The target, the CRISPR-associated endoribonuclease Cas2 from Chloroflexota: MLVVVCYDIPDDKRRNKASNILKGFGTRVQRSVFECDITSIQFDKLKENLKRVIEEGDGLRYYILCSNCIEKIEVVQGMPVTKTQLYFAV

The starting design, a 94-residue minibinder: SYKMKLRLFLRKLKKYAKAKISPEDVENLPGFELDEDDLSPDNTSLYLYEHDGNYYVLVIDPKGNKEGYKIKTKEAYDILIEMAQDAQIAKLNQ

Folding the sequences together gives this model.
Amino acid sequence: MLVVVCYDIPDDKRRNKASNILKGFGTRVQRSVFECDITSIQFDKLKENLKRVIEEGDGLRYYILCSNCIEKIEVVQGMPVTKTQLYFAV
Amino acid sequence: SYKMKLRLFLRKLKKYAKAKISPEDVENLPGFELDEDDLSPDNTSLYLYEHDGNYYVLVIDPKGNKEGYKIKTKEAYDILIEMAQDAQIAKLNQ
């Protein structure tokens, strides 16, 4: 499934931590937006990881796209919808 | 512990590798991005990259030593992704 992850995290340390987590699940398509082509099990892991980072006042939103909706995505400029590189800090 | 999970990842990585390749061969793949701001003496950095039907891993340890690998199959690569995710989760819970 494709999960679009949008966040609004003012704190630099928490924001970097969230983006680093997301790099292990998907591709950055905008400054604060990732597209994650993942299984439901991987999505559960992603949610648990981000839950430990976010604090009151932060924004975090998931859009779960069905196959029909994915085909309707329009990219005017920027990265195509692909999953090619993942990064993990351990 | 995350250290045990990282050790298991590295062991499986060597088992699943078709070949150990130079880190430069991974870094020079089209579209590969290494952000030096991601590197830290507190972390081992794991880059997993798919290009043109092939699967690659770049490992950078806390001292900056690099190892590159070409992975046998997509199935092996997917297992390595899951193990890397589990190790990262364990690190975050420390």

The site centers on a target strand running from Q85 to V90, with K83 and T84 in the loop before it. Nearby helices supply I21, K23, G24, F25, K45, N49 and R52. The binder pairs its second strand with the target strand, backbone to backbone, and lays its third helix across F88 and the helical residues.

All structures and outcomes here are computed by a prediction model, so real binding may differ. Each trial mutates the best design so far, called the reference.

## Trial 1: E33L+D35N

In a binder loop, E33 makes a backbone hydrogen bond to target Q85, and D35 grazes target K23. Does E33L+D35N reduce predicted affinity?

No, it leaves it about as is, and the reference stays. L33 keeps the backbone bond, while N35 has no steady partner. Apparently neither acidic side chain was contributing much.

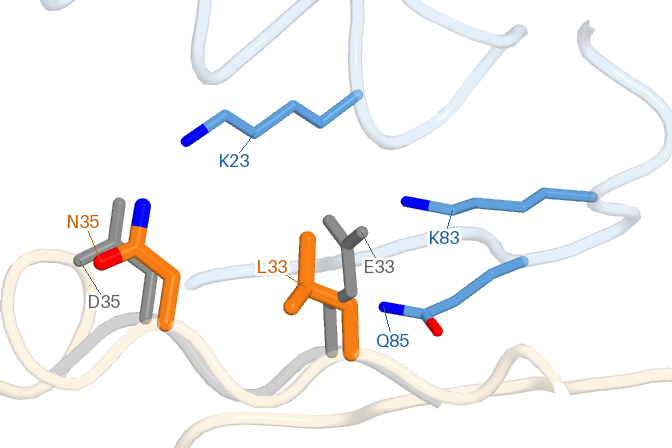
E33L+D35N near target K23, K83 and Q85, with old side chains in gray, new ones in orange and target residues in blue. Only one of the repeated predictions is pictured each time, with dashes for its possible hydrogen bonds; the text goes by what most predictions agree on, which may be fewer bonds.

## Trial 2: D35E+S45A

Binder D35 only just reaches target K23, while S45, on the pairing strand, hydrogen-bonds to target Y87 and rests against it. Is D35E+S45A a stronger or a weaker candidate?

Stronger, the model suggests, and it becomes the reference. E35 forms a salt bridge with K23 and lies against both K23 and Y87. A45 gives up the hydrogen bond and only brushes Y87 and F88. Glutamate's extra carbon plausibly supplies the reach aspartate lacked, though the mutations are not tested separately.

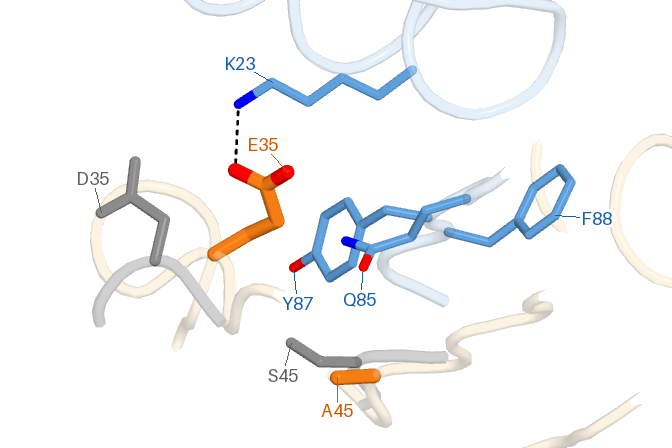
D35E+S45A with target K23, Q85, Y87 and F88.

## Trial 3: E35I+A87R

Binder E35 holds that salt bridge, and A87, on the third helix, touches target V90. Is E35I+A87R harmful or helpful to the complex?

Harmful, by prediction. I35 still meets target K23 and Y87 but cannot pair with a charge. R87 finds no stable contact, and binder L6 loses V90 too, although L46 gains it. Either the missing bridge or a bulky, charged residue beside V90 could be responsible.

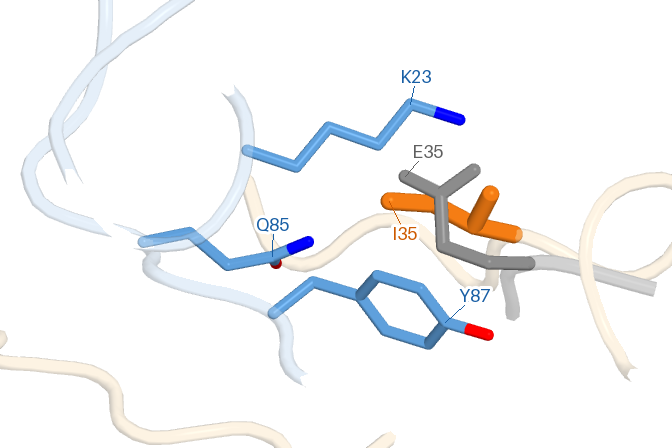
E35I with target K23, Q85 and Y87.

## Trial 4: F32I+L92F

Binder F32, in the loop, leans on target Q85. L92, near the end of the third helix, sits against target I21 and N49. True or false: F32I+L92F would outperform the reference.

False, the two are predicted to roughly tie, so the reference stays. I32 hardly reaches Q85, and F92 keeps I21 but not N49. Those lost contacts seem to cost little in this combination.

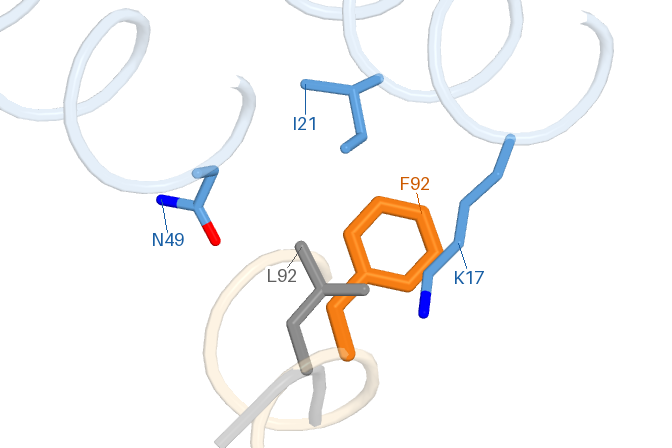
L92F with target K17, I21 and N49.

## Trial 5: Y47Q+L92M

On the pairing strand, binder Y47 lies against target Y87, while L92 spans target I21 and N49. After Y47Q+L92M, does the binder hold on more or less avidly?

Less avidly, the model suggests. Q47 only skims target Q85, L86 and Y87, and M92 retains just I21. Since F92 shed the same contact in a variant that tied, losing the aromatic ring at 47 is the likelier cause.

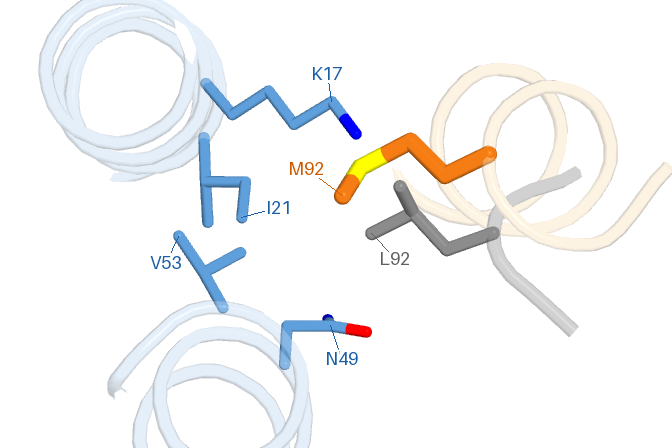
L92M with target K17, I21, N49 and V53.

## Trial 6: E35L+T44I

Binder E35 pairs with target K23, and T44 bonds to target V90 through the backbone. Does E35L+T44I improve binding, or is it a liability?

It's a predicted liability. I44 preserves the backbone pairing, and L35 still touches target K23 and Y87. Binder D37 picks up a salt bridge with K23, but the variant falls behind anyway. As in trial 3, a greasy side chain seems a poor substitute for E35.

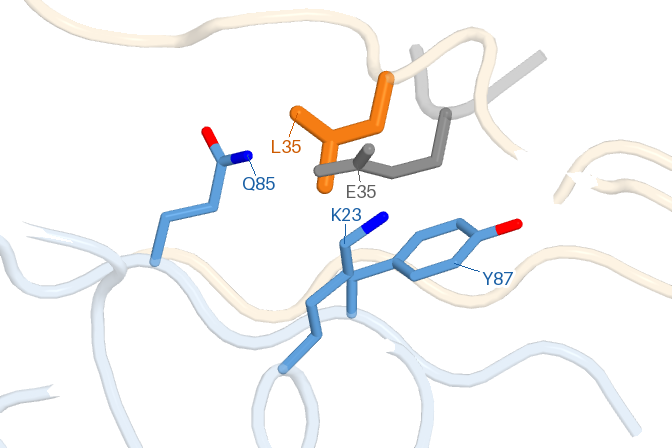
E35L with target K23, Q85 and Y87.

## Trial 7: Y49F+I89E

Binder Y49, on the pairing strand, covers target T84 and Q85. I89, on the third helix, rests on target K45 and N49. Does Y49F+I89E reduce predicted affinity?

Yes, it reduces it. F49 keeps the tyrosine's contacts, but E89 leaves K45 and, while still touching target N49, sits close to target E48. Binder E35 also loses its packing against K23 and Y87. Repulsion between E89 and E48 may contribute in this pose.

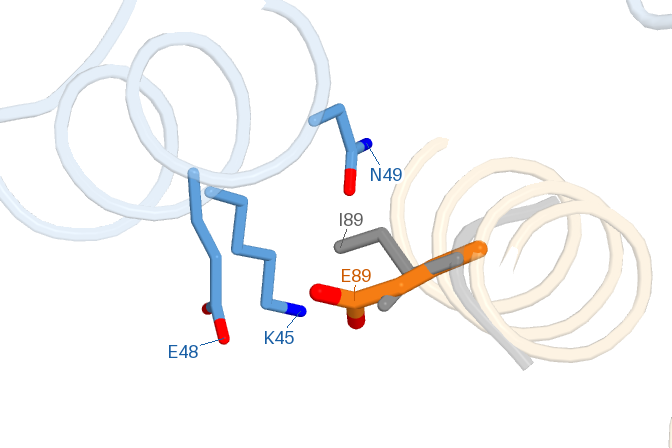
I89E with target K45, E48 and N49.

## Trial 8: E35F+Y47M

Binder E35 and Y47 both contact target Y87, and E35 also bridges to target K23. Would E35F+Y47M make a stronger or a weaker candidate?

Weaker, according to the prediction. F35 lies against target Q85 and Y87 and abandons K23, while M47 maintains contact with Y87. The result again suggests that hydrophobic contact cannot replace the charge pair, though losing the ring at 47 may also matter.

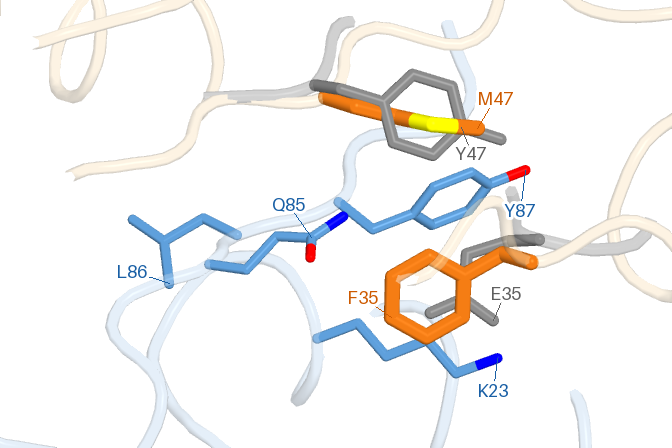
E35F+Y47M with target K23, Q85, L86 and Y87.

## Trial 9: T44V+I89E

Binder T44 pairs with the backbone of target V90, and I89 touches target K45 and N49. Is T44V+I89E harmful or helpful?

Helpful, the model predicts, and this is the new reference. V44 keeps the pairing, and valine generally suits a strand. This time E89 retains both of isoleucine's contacts and adds a salt bridge with K45. Given trial 7, the glutamate's value probably depends on its companion mutation and on whether it settles by K45 or E48.

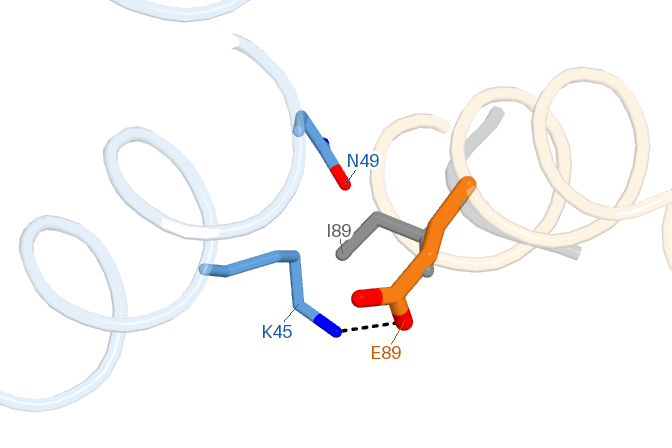
I89E with target K45 and N49.

## Trial 10: N43T+Y49N

Just before the pairing strand, binder N43 touches target A89 and V90. Binder Y49 lies over target T84 and Q85. True or false: N43T+Y49N would beat the reference.

True, it is expected to bind better, and it becomes the reference. T43 keeps only A89. Binder N49 gives up T84 but hydrogen-bonds to target Q85, a natural match between amides. Elsewhere, binder L92 gains target R52 and F32 loses target Q85. The new bond is a plausible reason, though neither mutation is isolated.

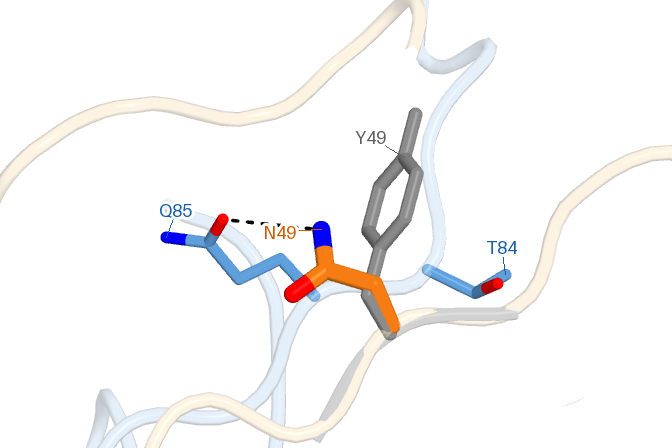
Y49N with target T84 and Q85.

## Trial 11: L48V+N93S

Binder L48 pairs with the backbone of target L86 and leans on F88. At the helix tip, N93 hydrogen-bonds to target R52 and lies along it. After L48V+N93S, is binding more or less avid?

Less avid, in the model. V48 keeps leucine's contacts, and S93 keeps only the hydrogen bond. Binder E89 loses target K45, and L92 loses R52. The shorter side chains may leave the helix less well seated.

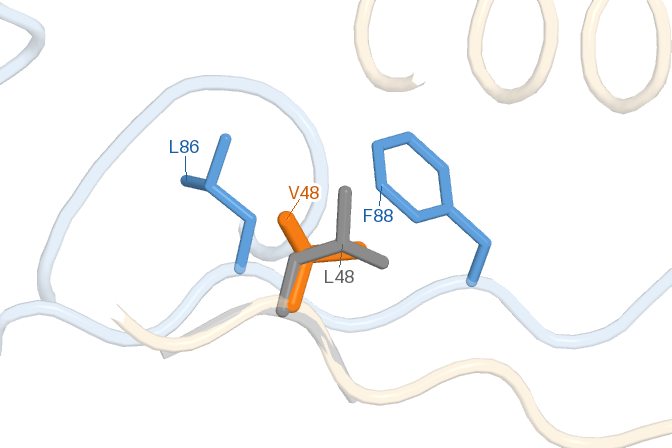
L48V with target L86 and F88.

## Trial 12: E35L+L48Y

Binder E35 contacts target K23 and Y87, while L48 meets target L86 and F88. Does E35L+L48Y improve binding, or is it a liability?

It's a major liability, by prediction. L35 retains only Y87. Y48 adds packing against L86, but binder Q85 loses a hydrogen bond to target Q42, and E89 loses target K45. The bulky ring may disturb the helix, compounding the loss of the K23 bridge.

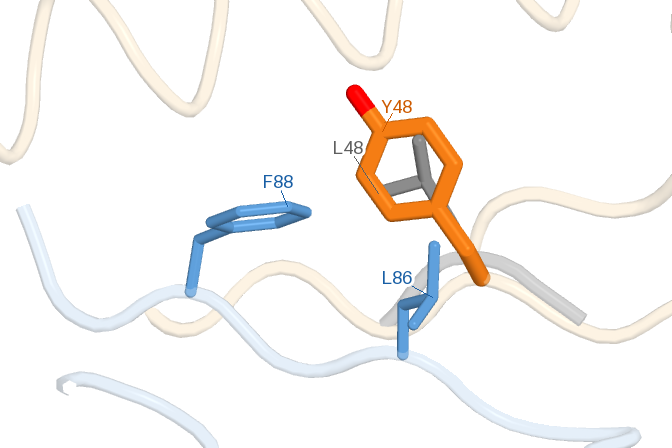
L48Y with target L86 and F88, the old binder laid onto the new pose.

## Trial 13: D37N+T43M

In the binder's loop, D37 hydrogen-bonds to target Y87, and T43 touches target A89. Does D37N+T43M reduce predicted affinity?

No, it stays about the same, and the reference stands. N37 keeps the Y87 bond and adds one to target N20, while M43 reaches both A89 and V90. Meanwhile, binder E50 loses a hydrogen bond to target T84, and L92 and N93 lose packing against R52. Gains and losses may cancel.

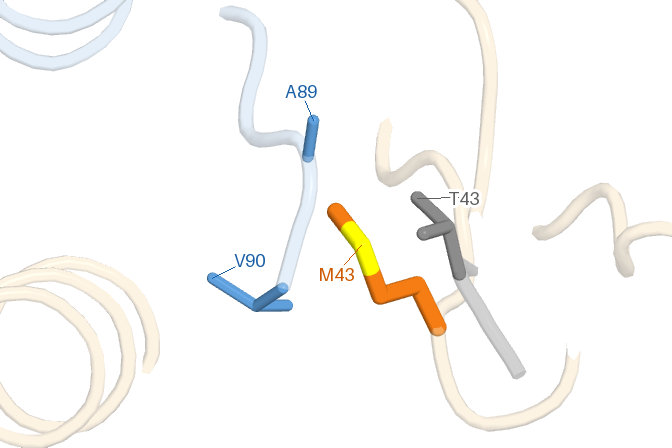
T43M with target A89 and V90.

## Trial 14: K91H+L92V

On the third helix, binder K91 touches target V90, and L92 reaches target I21, N49 and R52. Is K91H+L92V a stronger or a weaker candidate?

Weaker, the prediction says. H91 keeps V90, but V92 holds only I21, and binder E89 loses its salt bridge with target K45. Valine is shorter than leucine and less comfortable in a helix, which may loosen this end.

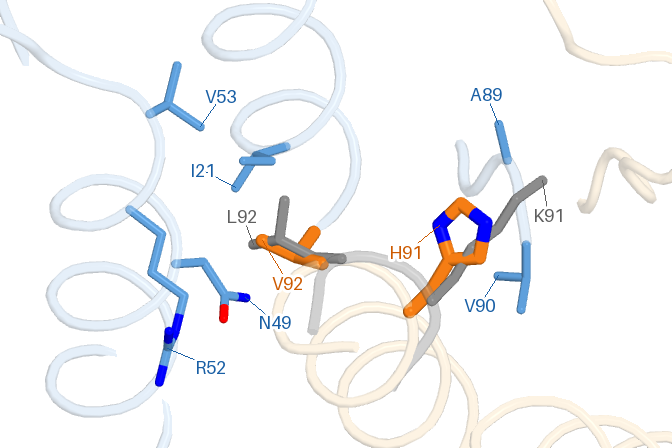
K91H+L92V with target I21, N49, R52, V53, A89 and V90.

## Trial 15: L46V+D86E

Binder L46 meets target F88 through both backbone and side chain. D86, on the third helix, forms a salt bridge with target K45. Is L46V+D86E harmful or helpful?

Very harmful, the model predicts. V46 keeps the backbone pairing but no longer rests against F88, and E86 scarcely reaches K45. Binder E89 also loses its bridge, and binder Q85 its bond to target G24. Both mutations look conservative, yet side-chain length seems important at one or both positions.

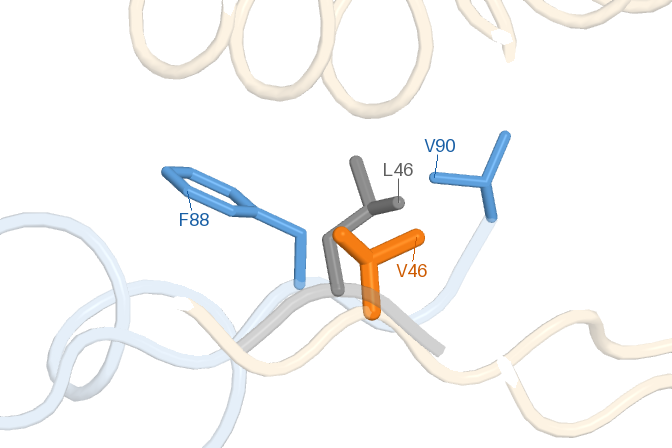
L46V with target F88 and V90.

## Trial 16: N49K+L92Y

Binder N49 hydrogen-bonds to target Q85, and L92 sits among target I21, N49 and R52. True or false: N49K+L92Y would outperform the reference.

False, it is predicted to fall far behind. K49 touches Q85 without the hydrogen bond. Y92 contacts target K17 and I21, leaving target N49 and R52. Phenylalanine was tolerated at 92 in an earlier reference, so ring size alone is an unlikely explanation. The added hydroxyl or the lysine may be the problem.

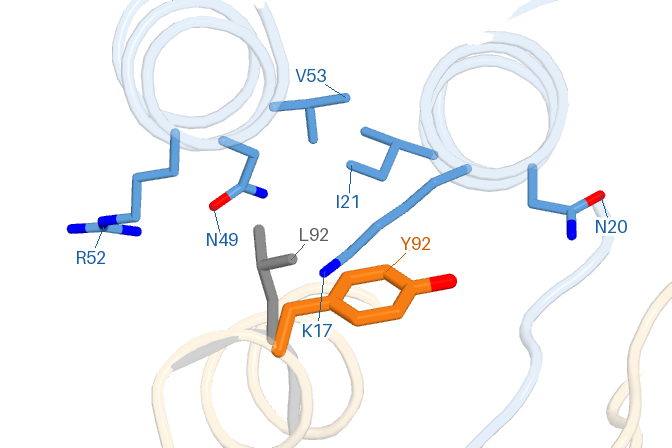
L92Y with target K17, N20, I21, N49, R52 and V53.

## Trial 17: D37R+Q85N

Binder D37 hydrogen-bonds to target Y87. Binder Q85, on the third helix, bonds to target Q42 and the G24 backbone while lying against F25 and F88. After D37R+Q85N, is binding more or less avid?

Far less avid, in the model. R37 has no lasting contact, and N85 retains only F88. Asparagine is probably too short for glutamine's hydrogen bonds, and arginine may be unwelcome near target K23.

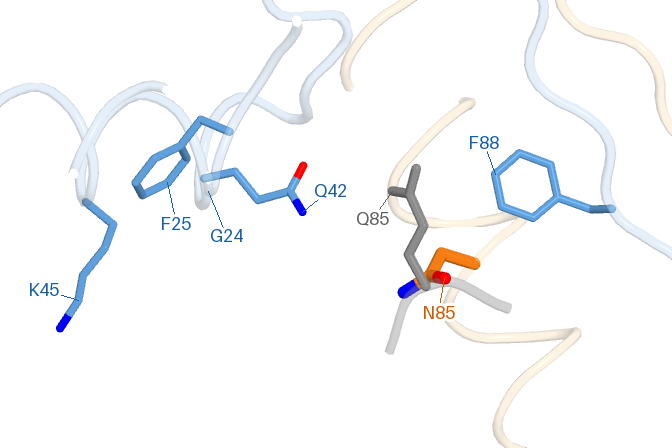
Q85N with target G24, F25, Q42, K45 and F88.

## Trial 18: D37E+L48F

Binder D37 bonds to target Y87, and L48 pairs with target L86 while touching F88. Does D37E+L48F improve binding, or is it a liability?

It's a liability, the model predicts. E37 touches Y87 but loses the hydrogen bond. F48, like Y48, adds packing against L86 without lifting the design. The lost bond, a poorer fit at 48, or both could explain it.

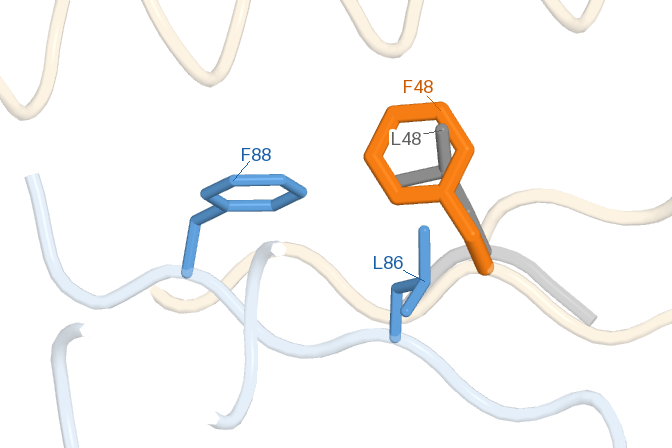
L48F with target L86 and F88.

## What this target wants

The best design comes from trial 10 and carries D35E+N43T+T44V+S45A+Y49N+I89E. It is predicted to bind far better than the start, with a confidently modelled interface.

Its sequence: SYKMKLRLFLRKLKKYAKAKISPEDVENLPGFELEEDDLSPDTVALYLNEHDGNYYVLVIDPKGNKEGYKIKTKEAYDILIEMAQDAQEAKLNQ

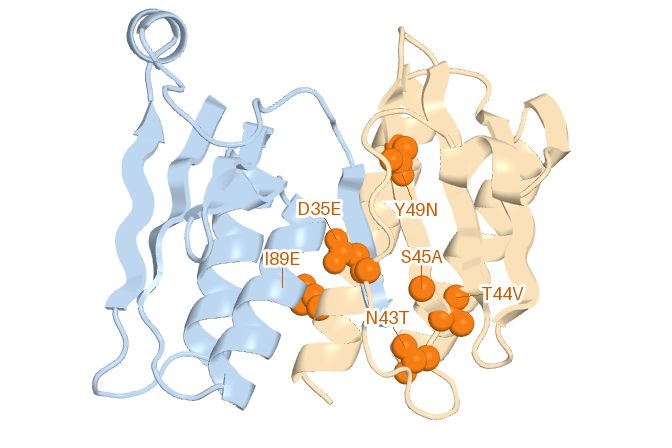
The final complex, with the target in pale blue, the binder in pale orange and side chains that differ from the start as orange spheres.

Because mutations came in pairs, single-position preferences remain inferences. The predictions favor a binder strand whose positions 44, 46, 48 and 50 pair with the backbone of target V90, F88, L86 and T84. They favor leucines at 46 and 48 against target F88, tyrosine at 47 against target Y87, and asparagine at 49 to bond with target Q85.

In the binder's loop, they favor glutamate at 35 for target K23, and aspartate or asparagine at 37 to bond with target Y87. On the third helix, they favor glutamine at 85 reaching target G24 and Q42, D86 and E89 facing target K45, leucine at 92 against target I21, and asparagine at 93 beside target R52.

The predictions disfavor hydrophobic residues at binder position 35, shorter side chains at 46 or 85, valine or aromatic rings at 48, and an acid at 89 that settles beside target E48. Variants adding positive charge at 37, 49 or 87 also score lower. Throughout, well-placed salt bridges and hydrogen bonds appear to serve this site better than added bulk.